# Side-chain edits at a nanobody interface with a TonB family domain

The target was a TonB family C-terminal domain-containing protein from Algoriphagus. Its site comprised a methionine-rich helix, neighboring strands and the loops around them.

Target sequence: MKTNAKPIIMTTLMMFMIFFMNVQEGTAQTQEVHQEVDVMPQPPGGMSGLMAFMSENLKYPEQAKEKGVEGVVIVSFVVQKDGSISNPEILRGIGAGCDEEAIRVVKAFPSWTPGEKDGEKVNTQIQLPVKYML

Starting nanobody: QWQLVESGGGLVQAGGSLRLSCTASGFTSPGFMMGWYRQTAGNEREWVAFIFRPHMTWYADSVKGRFTISRDNAKNTVYLQMNSLKPEDTAVYYCATVDFDPKTAGAIPLYWGQGTPVTVSS

In silico complex, binder last:
């Protein structure tokens, strides 16, 4: 009677492997990203929290300071339905290290509150302006 | 040189509606996040709603579902539609540009208008 554990363990491991593989393939191919939603994703602490986070974490690159580079970087990312941040990219850059700095700060975000469409949490694309002024 | 001009404030009974307008001149508003703040006597200004591009909007919890921010790029104008107004909404409303500038702590807008007073009577 104690010898039944091996078949059960093998079956459980096979089910976990199949489940893991299916979930990984499904998430890679079936994830939909919405640009328009009923409820926008909320940054942690609301917009006041986002402003505080940017003020504390965004740095003016020294190369940009030395060259007098100013302007607006537009960064895009996805707030996943679980609140995690993914796919940061620059839609409009100004160079001199500012683009890379904007990406770094977005990657450092805590989890956001996800967006909603038709009462469901959804993956939502966000675009934010990051302004550099001397 | 750079100006924001608010309009549309006034006196309204509780449950009523007002639409505020903010017209920008001297800069390109579509490339900036624009917003509304409000201030009651003796208090700091508090954010109300922000917009970036037509579809990226954010609201303070106290106004969600009652207020709608929108913009008309052809008129360089941002609107705040305020419905189901409460006496607690009484304040001077300010239009502002909002930037994430490393040199400014928190939510210090780059430019402010003169404000438009809103009074909601009970």

All structures and binding effects described here were computed, and none was measured. Numbering is sequential along each chain and follows no antibody scheme. Each trial was made from, and compared with, the best design so far, called the reference.

## Trial 1: aspartate 101 to glutamate, lysine 103 to tryptophan

In the binder's CDR3, Asp101 grazed target Lys131 and Met133, while Lys103 lay against target Leu134. The calculation disfavored the pair of edits. No reliable pose emerged, leaving the cause unresolved.

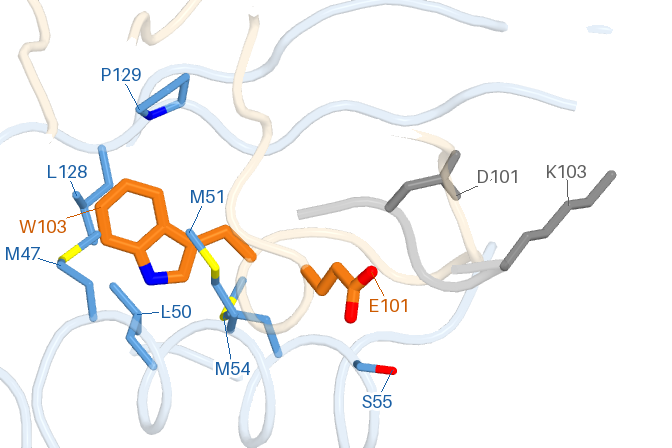
Asp101Glu and Lys103Trp are overlaid on the earlier pose near target Met51, Met54 and Pro129, with old side chains gray, new ones orange and target residues blue. In every panel, a dashed line is a polar contact in that particular model; some don't hold up in repeat predictions, and the text doesn't count them.

## Trial 2: alanine 107 to phenylalanine

Ala107 in CDR3 rested on Met51 of the target helix. Phenylalanine was disfavored, and the binder could not be placed with confidence. The ring may have needed more room than the helix allowed.

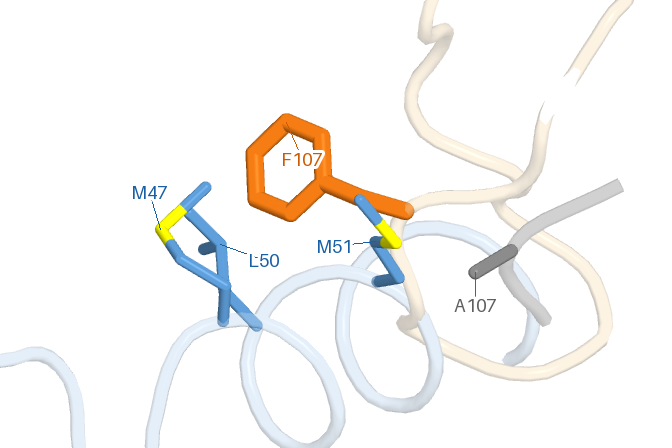
Ala107Phe is overlaid on the earlier pose beside target Met47, Leu50 and Met51.

## Trial 3: threonine 104 to tyrosine

Thr104 in CDR3 made a backbone hydrogen bond to target Ser55. The calculation strongly favored tyrosine, which entered the reference. The bond persisted, and binder Trp47 and Asp101 gained contacts with target Gly46 and Lys131, respectively. The loop may have settled differently, but these modest changes did not explain so large a gain.

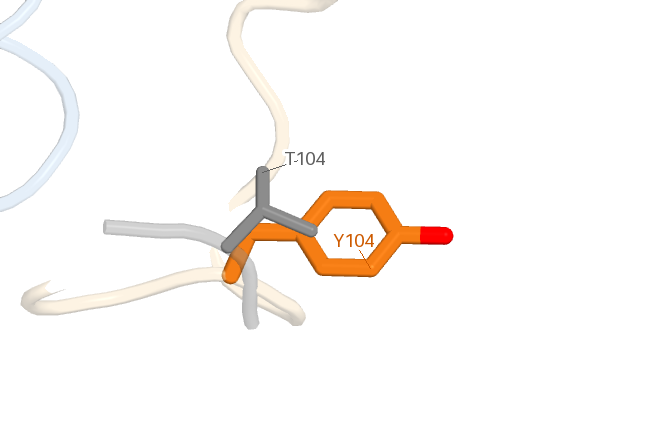
Thr104Tyr is shown with no target residue close enough to be drawn.

## Trial 4: alanine 105 to asparagine, glycine 106 to leucine

In CDR3, Ala105 brushed target Ser55, to which the Gly106 backbone was hydrogen bonded. Together the edits were strongly disfavored, and no dependable pose resulted. This stretch may require small residues or the backbone freedom of glycine.

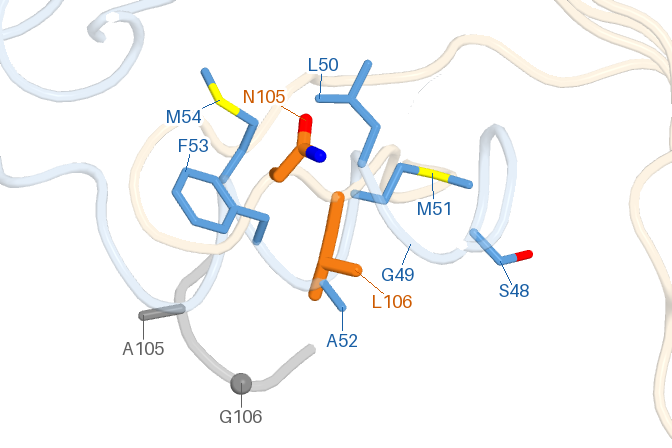
Ala105Asn and Gly106Leu are overlaid on the earlier pose near target residues Ser48 to Met54.

## Trial 5: aspartate 101 to serine

Asp101 in CDR3 now lay against target Lys131. Serine was favored by the calculation and carried forward. It kept that contact and added a hydrogen bond to the backbone of Lys131. A short hydroxyl side chain probably suited the strand edge better than a carboxylate, which is costly to withdraw from water.

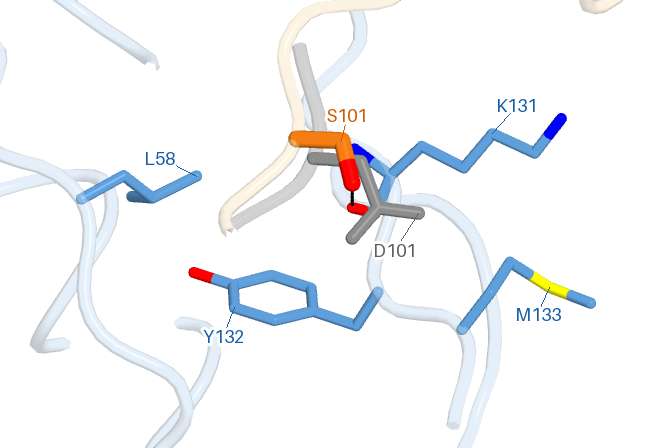
Asp101Ser is shown with target Leu58, Lys131, Tyr132 and Met133.

## Trial 6: phenylalanine 52 to leucine

Phe52 in CDR2 covered Ile74, Gln127 and Pro129 on the target strands. The calculation strongly disfavored leucine. It reached only Pro129, while binder Met33 lost that same proline and binder Trp58 lost target Ile126. Hydrophobicity alone apparently could not replace the broad, flat ring.

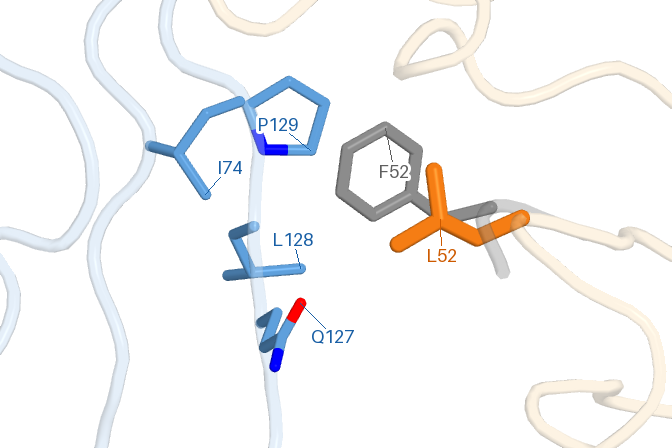
Phe52Leu is shown against target Ile74, Gln127 and Pro129.

## Trial 7: tyrosine 104 to leucine

Binder Tyr104 touched target Met51, besides its backbone bond to target Ser55. Leucine was neither favored nor disfavored, so tyrosine stayed. Leu104 lay against target Tyr60 instead, and binder Lys103 formed a backbone bond to Ser55. The position seemed to accept different bulky residues through different contacts.

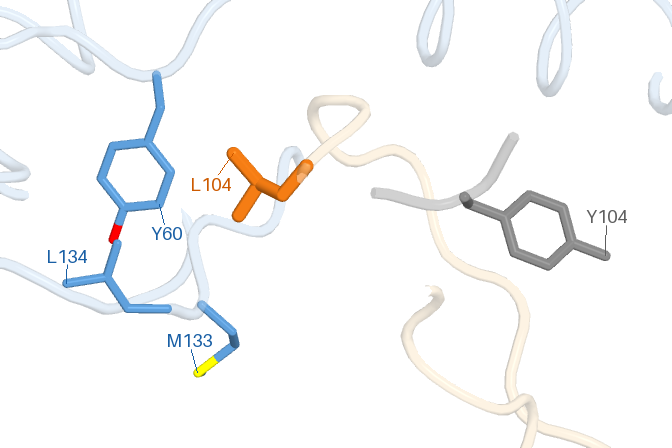
Tyr104Leu is shown near target Tyr60, Met133 and Leu134, with the old binder overlaid on the new pose.

## Trial 8: glycine 31 to glutamate, methionine 56 to glutamine

Gly31 in CDR1 scarcely reached target Pro129, and Met56 in CDR2 contacted target Met40, Ile126 and Gln127. Favored by the calculation, this variant became the reference. Glu31 formed a salt bridge with target Arg92. Gln56, similar in length to methionine, kept the old contacts and added a hydrogen bond to the Gln127 backbone. Either polar interaction, or both, could have supplied the gain.

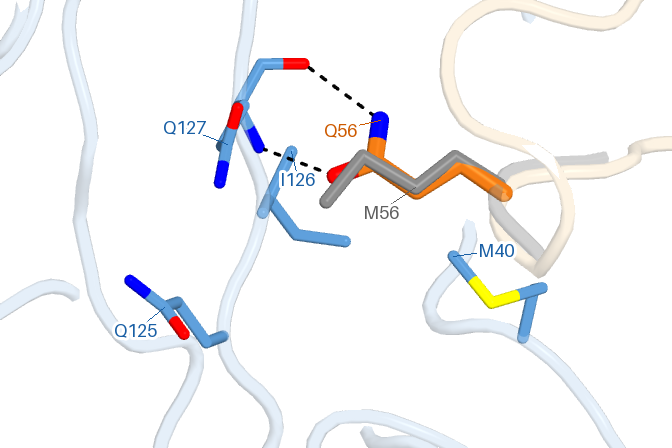
Met56Gln is shown with target Met40, Ile126 and Gln127.

## Trial 9: proline 54 to leucine

Pro54 in CDR2 had no persistent contact with the target. Its replacement was strongly disfavored. Leu54 only skimmed target Gln127, and binder Arg53 and His55 lost their hydrogen bonds to target Gln127 and Glu36. Proline's constrained backbone had probably held these neighbors in position.

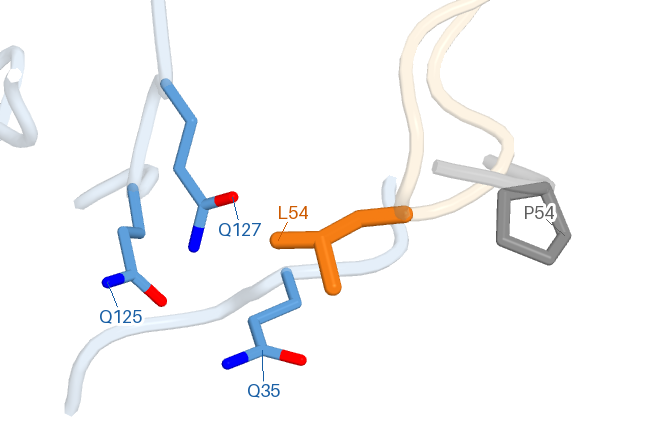
Pro54Leu is shown near target Gln35, Gln125 and Gln127, with the old binder overlaid on the new pose.

## Trial 10: phenylalanine 52 to arginine, tryptophan 58 to phenylalanine

In CDR2, Phe52 spanned target Ile74 and Gln127 through Pro129. Binder Trp58 touched target Met40 and Met47 and hydrogen bonded to the backbone of target Pro41. The calculation strongly disfavored the combination and yielded no trustworthy pose. A charge on a largely nonpolar patch and removal of the indole hydrogen bond donor were both plausible causes.

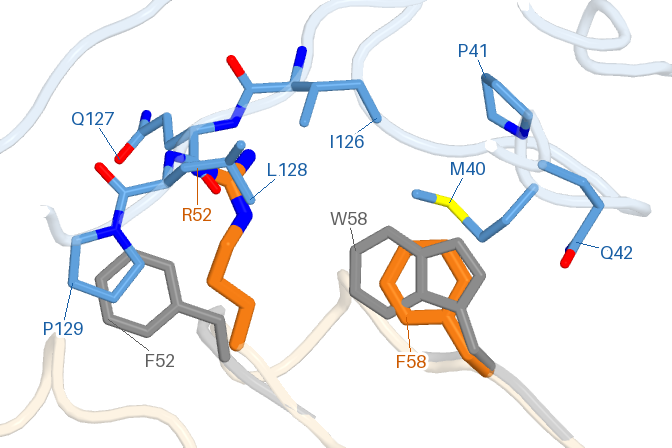
Phe52Arg and Trp58Phe are overlaid on the earlier pose near target Met40, Pro41, Gln127 and Pro129.

## Trial 11: phenylalanine 50 to isoleucine, arginine 53 to tryptophan

Within CDR2, Phe50 rested on target Met47, and Arg53 lay along target Gln127 and hydrogen bonded to it. These edits were strongly disfavored. Ile50 still reached Met47, but Trp53 hardly met Gln127. Binder Phe52 lost target Ile74 and Gln127, and binder His55 lost its bond to target Glu36, suggesting a disturbance across the loop.

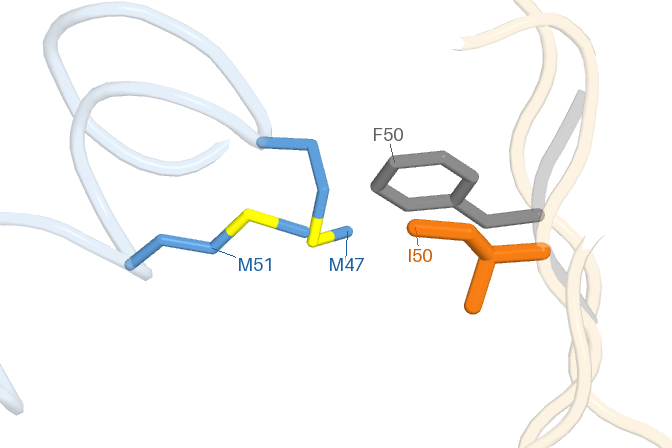
Phe50Ile is shown beside target Met47 and Met51.

## Trial 12: methionine 33 to valine, histidine 55 to glycine

Met33 in CDR1 bridged target Met47 and Pro129, while His55 in CDR2 touched and hydrogen bonded to target Glu36. The calculation disfavored the smaller residues. Val33 retained only Pro129, Gly55 lost Glu36, and binder Phe52 lost target Ile74 and Leu128. Either shortening could have loosened the fit.

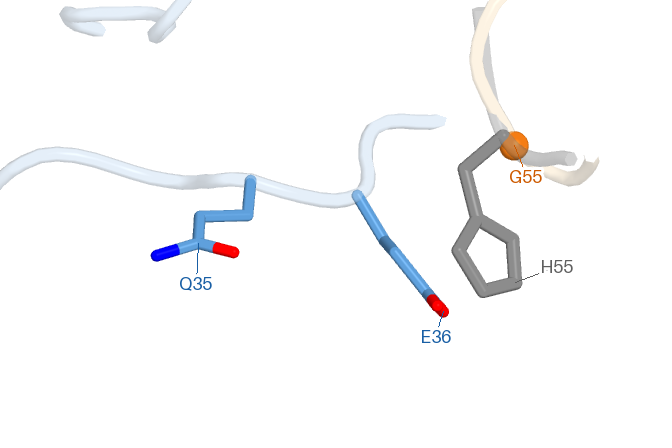
His55Gly is shown with target Gln35 and Glu36.

## Trial 13: phenylalanine 52 to arginine

Binder Phe52, lying over target Ile74 and Gln127 through Pro129, was this time the only residue edited. Arginine was strongly disfavored. It hydrogen bonded to the side chain and backbone of Gln127 but gave up the nonpolar contacts, and binder Arg53 lost its own hold on Gln127. As with leucine, the result suggested that this patch called for an aromatic face.

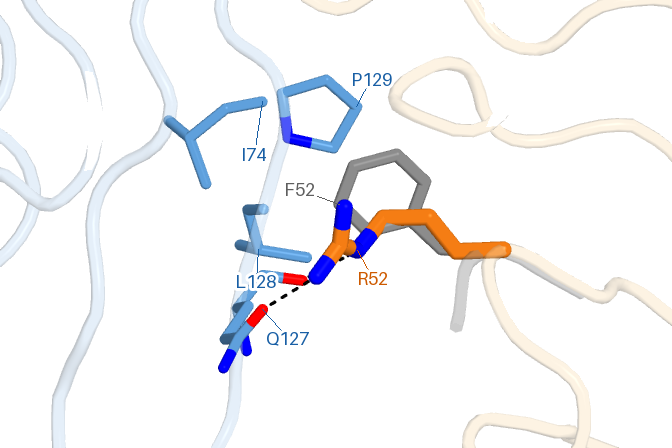
Phe52Arg is shown against target Ile74, Gln127, Leu128 and Pro129.

## Trial 14: arginine 53 to valine, valine 98 to tyrosine

Binder Arg53 was hydrogen bonded to target Gln127, and Val98 in CDR3 touched target Met51. The calculation strongly disfavored this variant, whose pose shifted. Tyr98 stayed on Met51, but Val53 only grazed Gln127. Binder Phe52 and His55 lost the same contacts as in trial 11, pointing to Arg53 as a shared cause, although it was never edited alone.

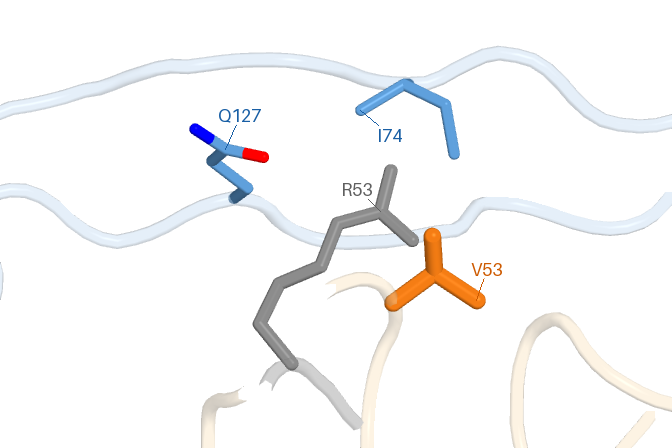
Arg53Val is shown near target Ile74 and Gln127.

## Trial 15: glutamine 56 to isoleucine, aspartate 99 to alanine

Binder Gln56 bonded to the backbone of target Gln127, and Asp99 in CDR3 formed a salt bridge with target Lys131. The nonpolar replacements were strongly disfavored. Ile56 kept the packing against target Met40, Ile126 and Gln127, but both polar links disappeared, as did the bond from binder His55 to target Glu36. These losses probably outweighed the contacts gained elsewhere.

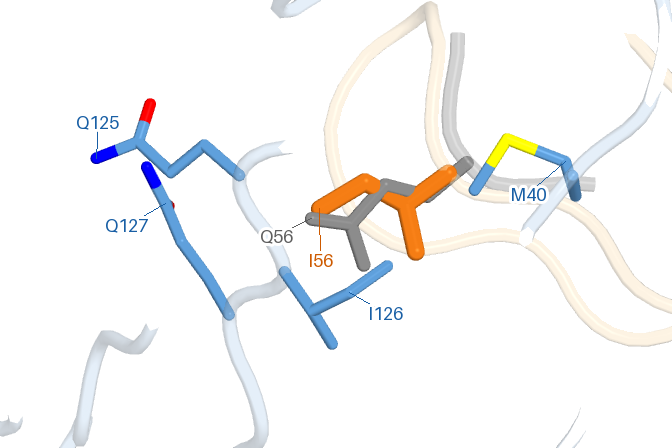
Gln56Ile is shown with target Met40, Ile126 and Gln127.

## Trial 16: aspartate 99 to serine, leucine 110 to phenylalanine

In CDR3, Asp99 paired with target Lys131, whereas Leu110 made no lasting target contact. The calculation was essentially indifferent, and the reference was retained. Ser99 touched Lys131 without a salt bridge, Phe110 found no steady partner, and binder Trp47 gained a hydrogen bond to target Ser48. The salt bridge thus appeared dispensable, unless other changes masked its loss.

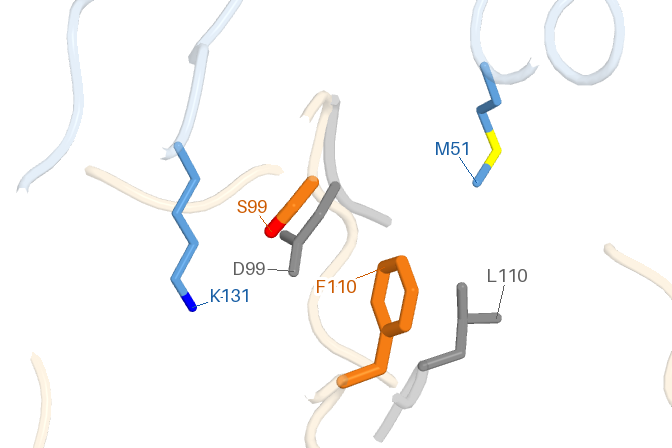
Asp99Ser and Leu110Phe are shown with target Met51 and Lys131.

## Trial 17: tryptophan 58 to methionine

Binder Trp58 lay against target Met40 and Met47 and bonded to the backbone of target Pro41. Methionine was disfavored by the calculation. It contacted target Pro43 and Met47 but lost Met40 and the hydrogen bond. The indole likely mattered because it offered both a wide surface and a donor.

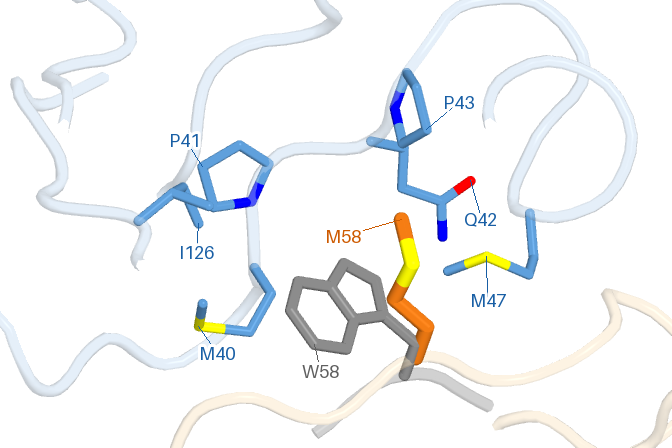
Trp58Met is shown among target Met40, Pro41, Pro43 and Met47.

## Trial 18: tryptophan 58 to phenylalanine, phenylalanine 100 to aspartate

Binder Trp58 engaged target Met40, Pro41 and Met47. Phe100 in CDR3 sat among target Leu50, Met51, Met54, Leu128 and Pro129, its backbone bonded to that of target Lys131. The pair was strongly disfavored, with no credible placement of the binder. A carboxylate in that hydrophobic pocket would probably be costly, though the Trp58 edit may also have contributed.

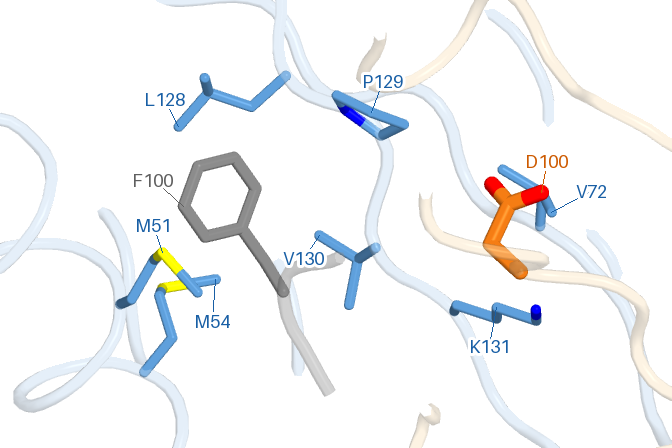
Phe100Asp is overlaid on the earlier pose among target Met51, Met54, Leu128 and Pro129.

## The final design and what the predictions favored

The best design came from trial 8 and was strongly favored over the start, with a confidently predicted interface. It carried glycine 31 to glutamate, methionine 56 to glutamine, aspartate 101 to serine and threonine 104 to tyrosine.

Final nanobody: QWQLVESGGGLVQAGGSLRLSCTASGFTSPEFMMGWYRQTAGNEREWVAFIFRPHQTWYADSVKGRFTISRDNAKNTVYLQMNSLKPEDTAVYYCATVDFSPKYAGAIPLYWGQGTPVTVSS

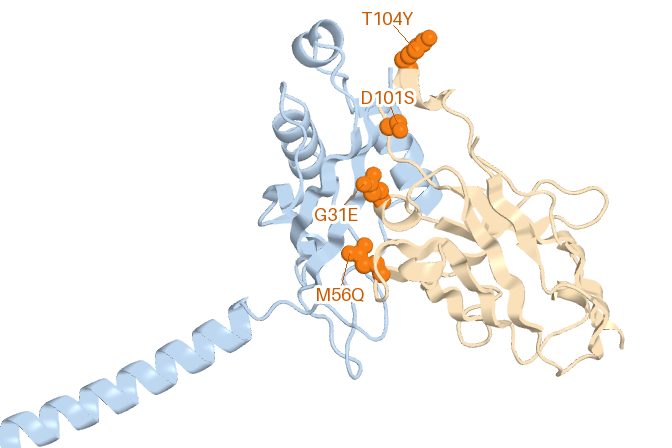
The final complex is shown with the target pale blue, the binder pale orange and side chains that differ from the start as orange spheres.

The predictions favored an aromatic core on the binder: Phe52 across target Ile74 and Pro129, Trp58 against target Met40 and Met47, and Phe100 between the target's helix and strand. Single edits supported the first two, whereas the case for Phe100 rested on its contacts and a paired edit.

Around this core, they favored polar side chains able to bond to the target backbone, namely Ser101 at target Lys131 and Gln56 at target Gln127. Gln56 arrived together with Glu31, which faced target Arg92, so their contributions remained unseparated. CDR2 fared best with Pro54 between Arg53 and His55, which bonded to target Gln127 and Glu36. At binder position 104, tyrosine was preferred to threonine, and leucine served about as well.

The predictions argued against shrinking or charging the core aromatics, replacing Pro54 merely because it lacked contacts, and trading hydrogen-bonding side chains for nonpolar ones. They also disfavored added bulk at binder positions 105 to 107, beside the target helix.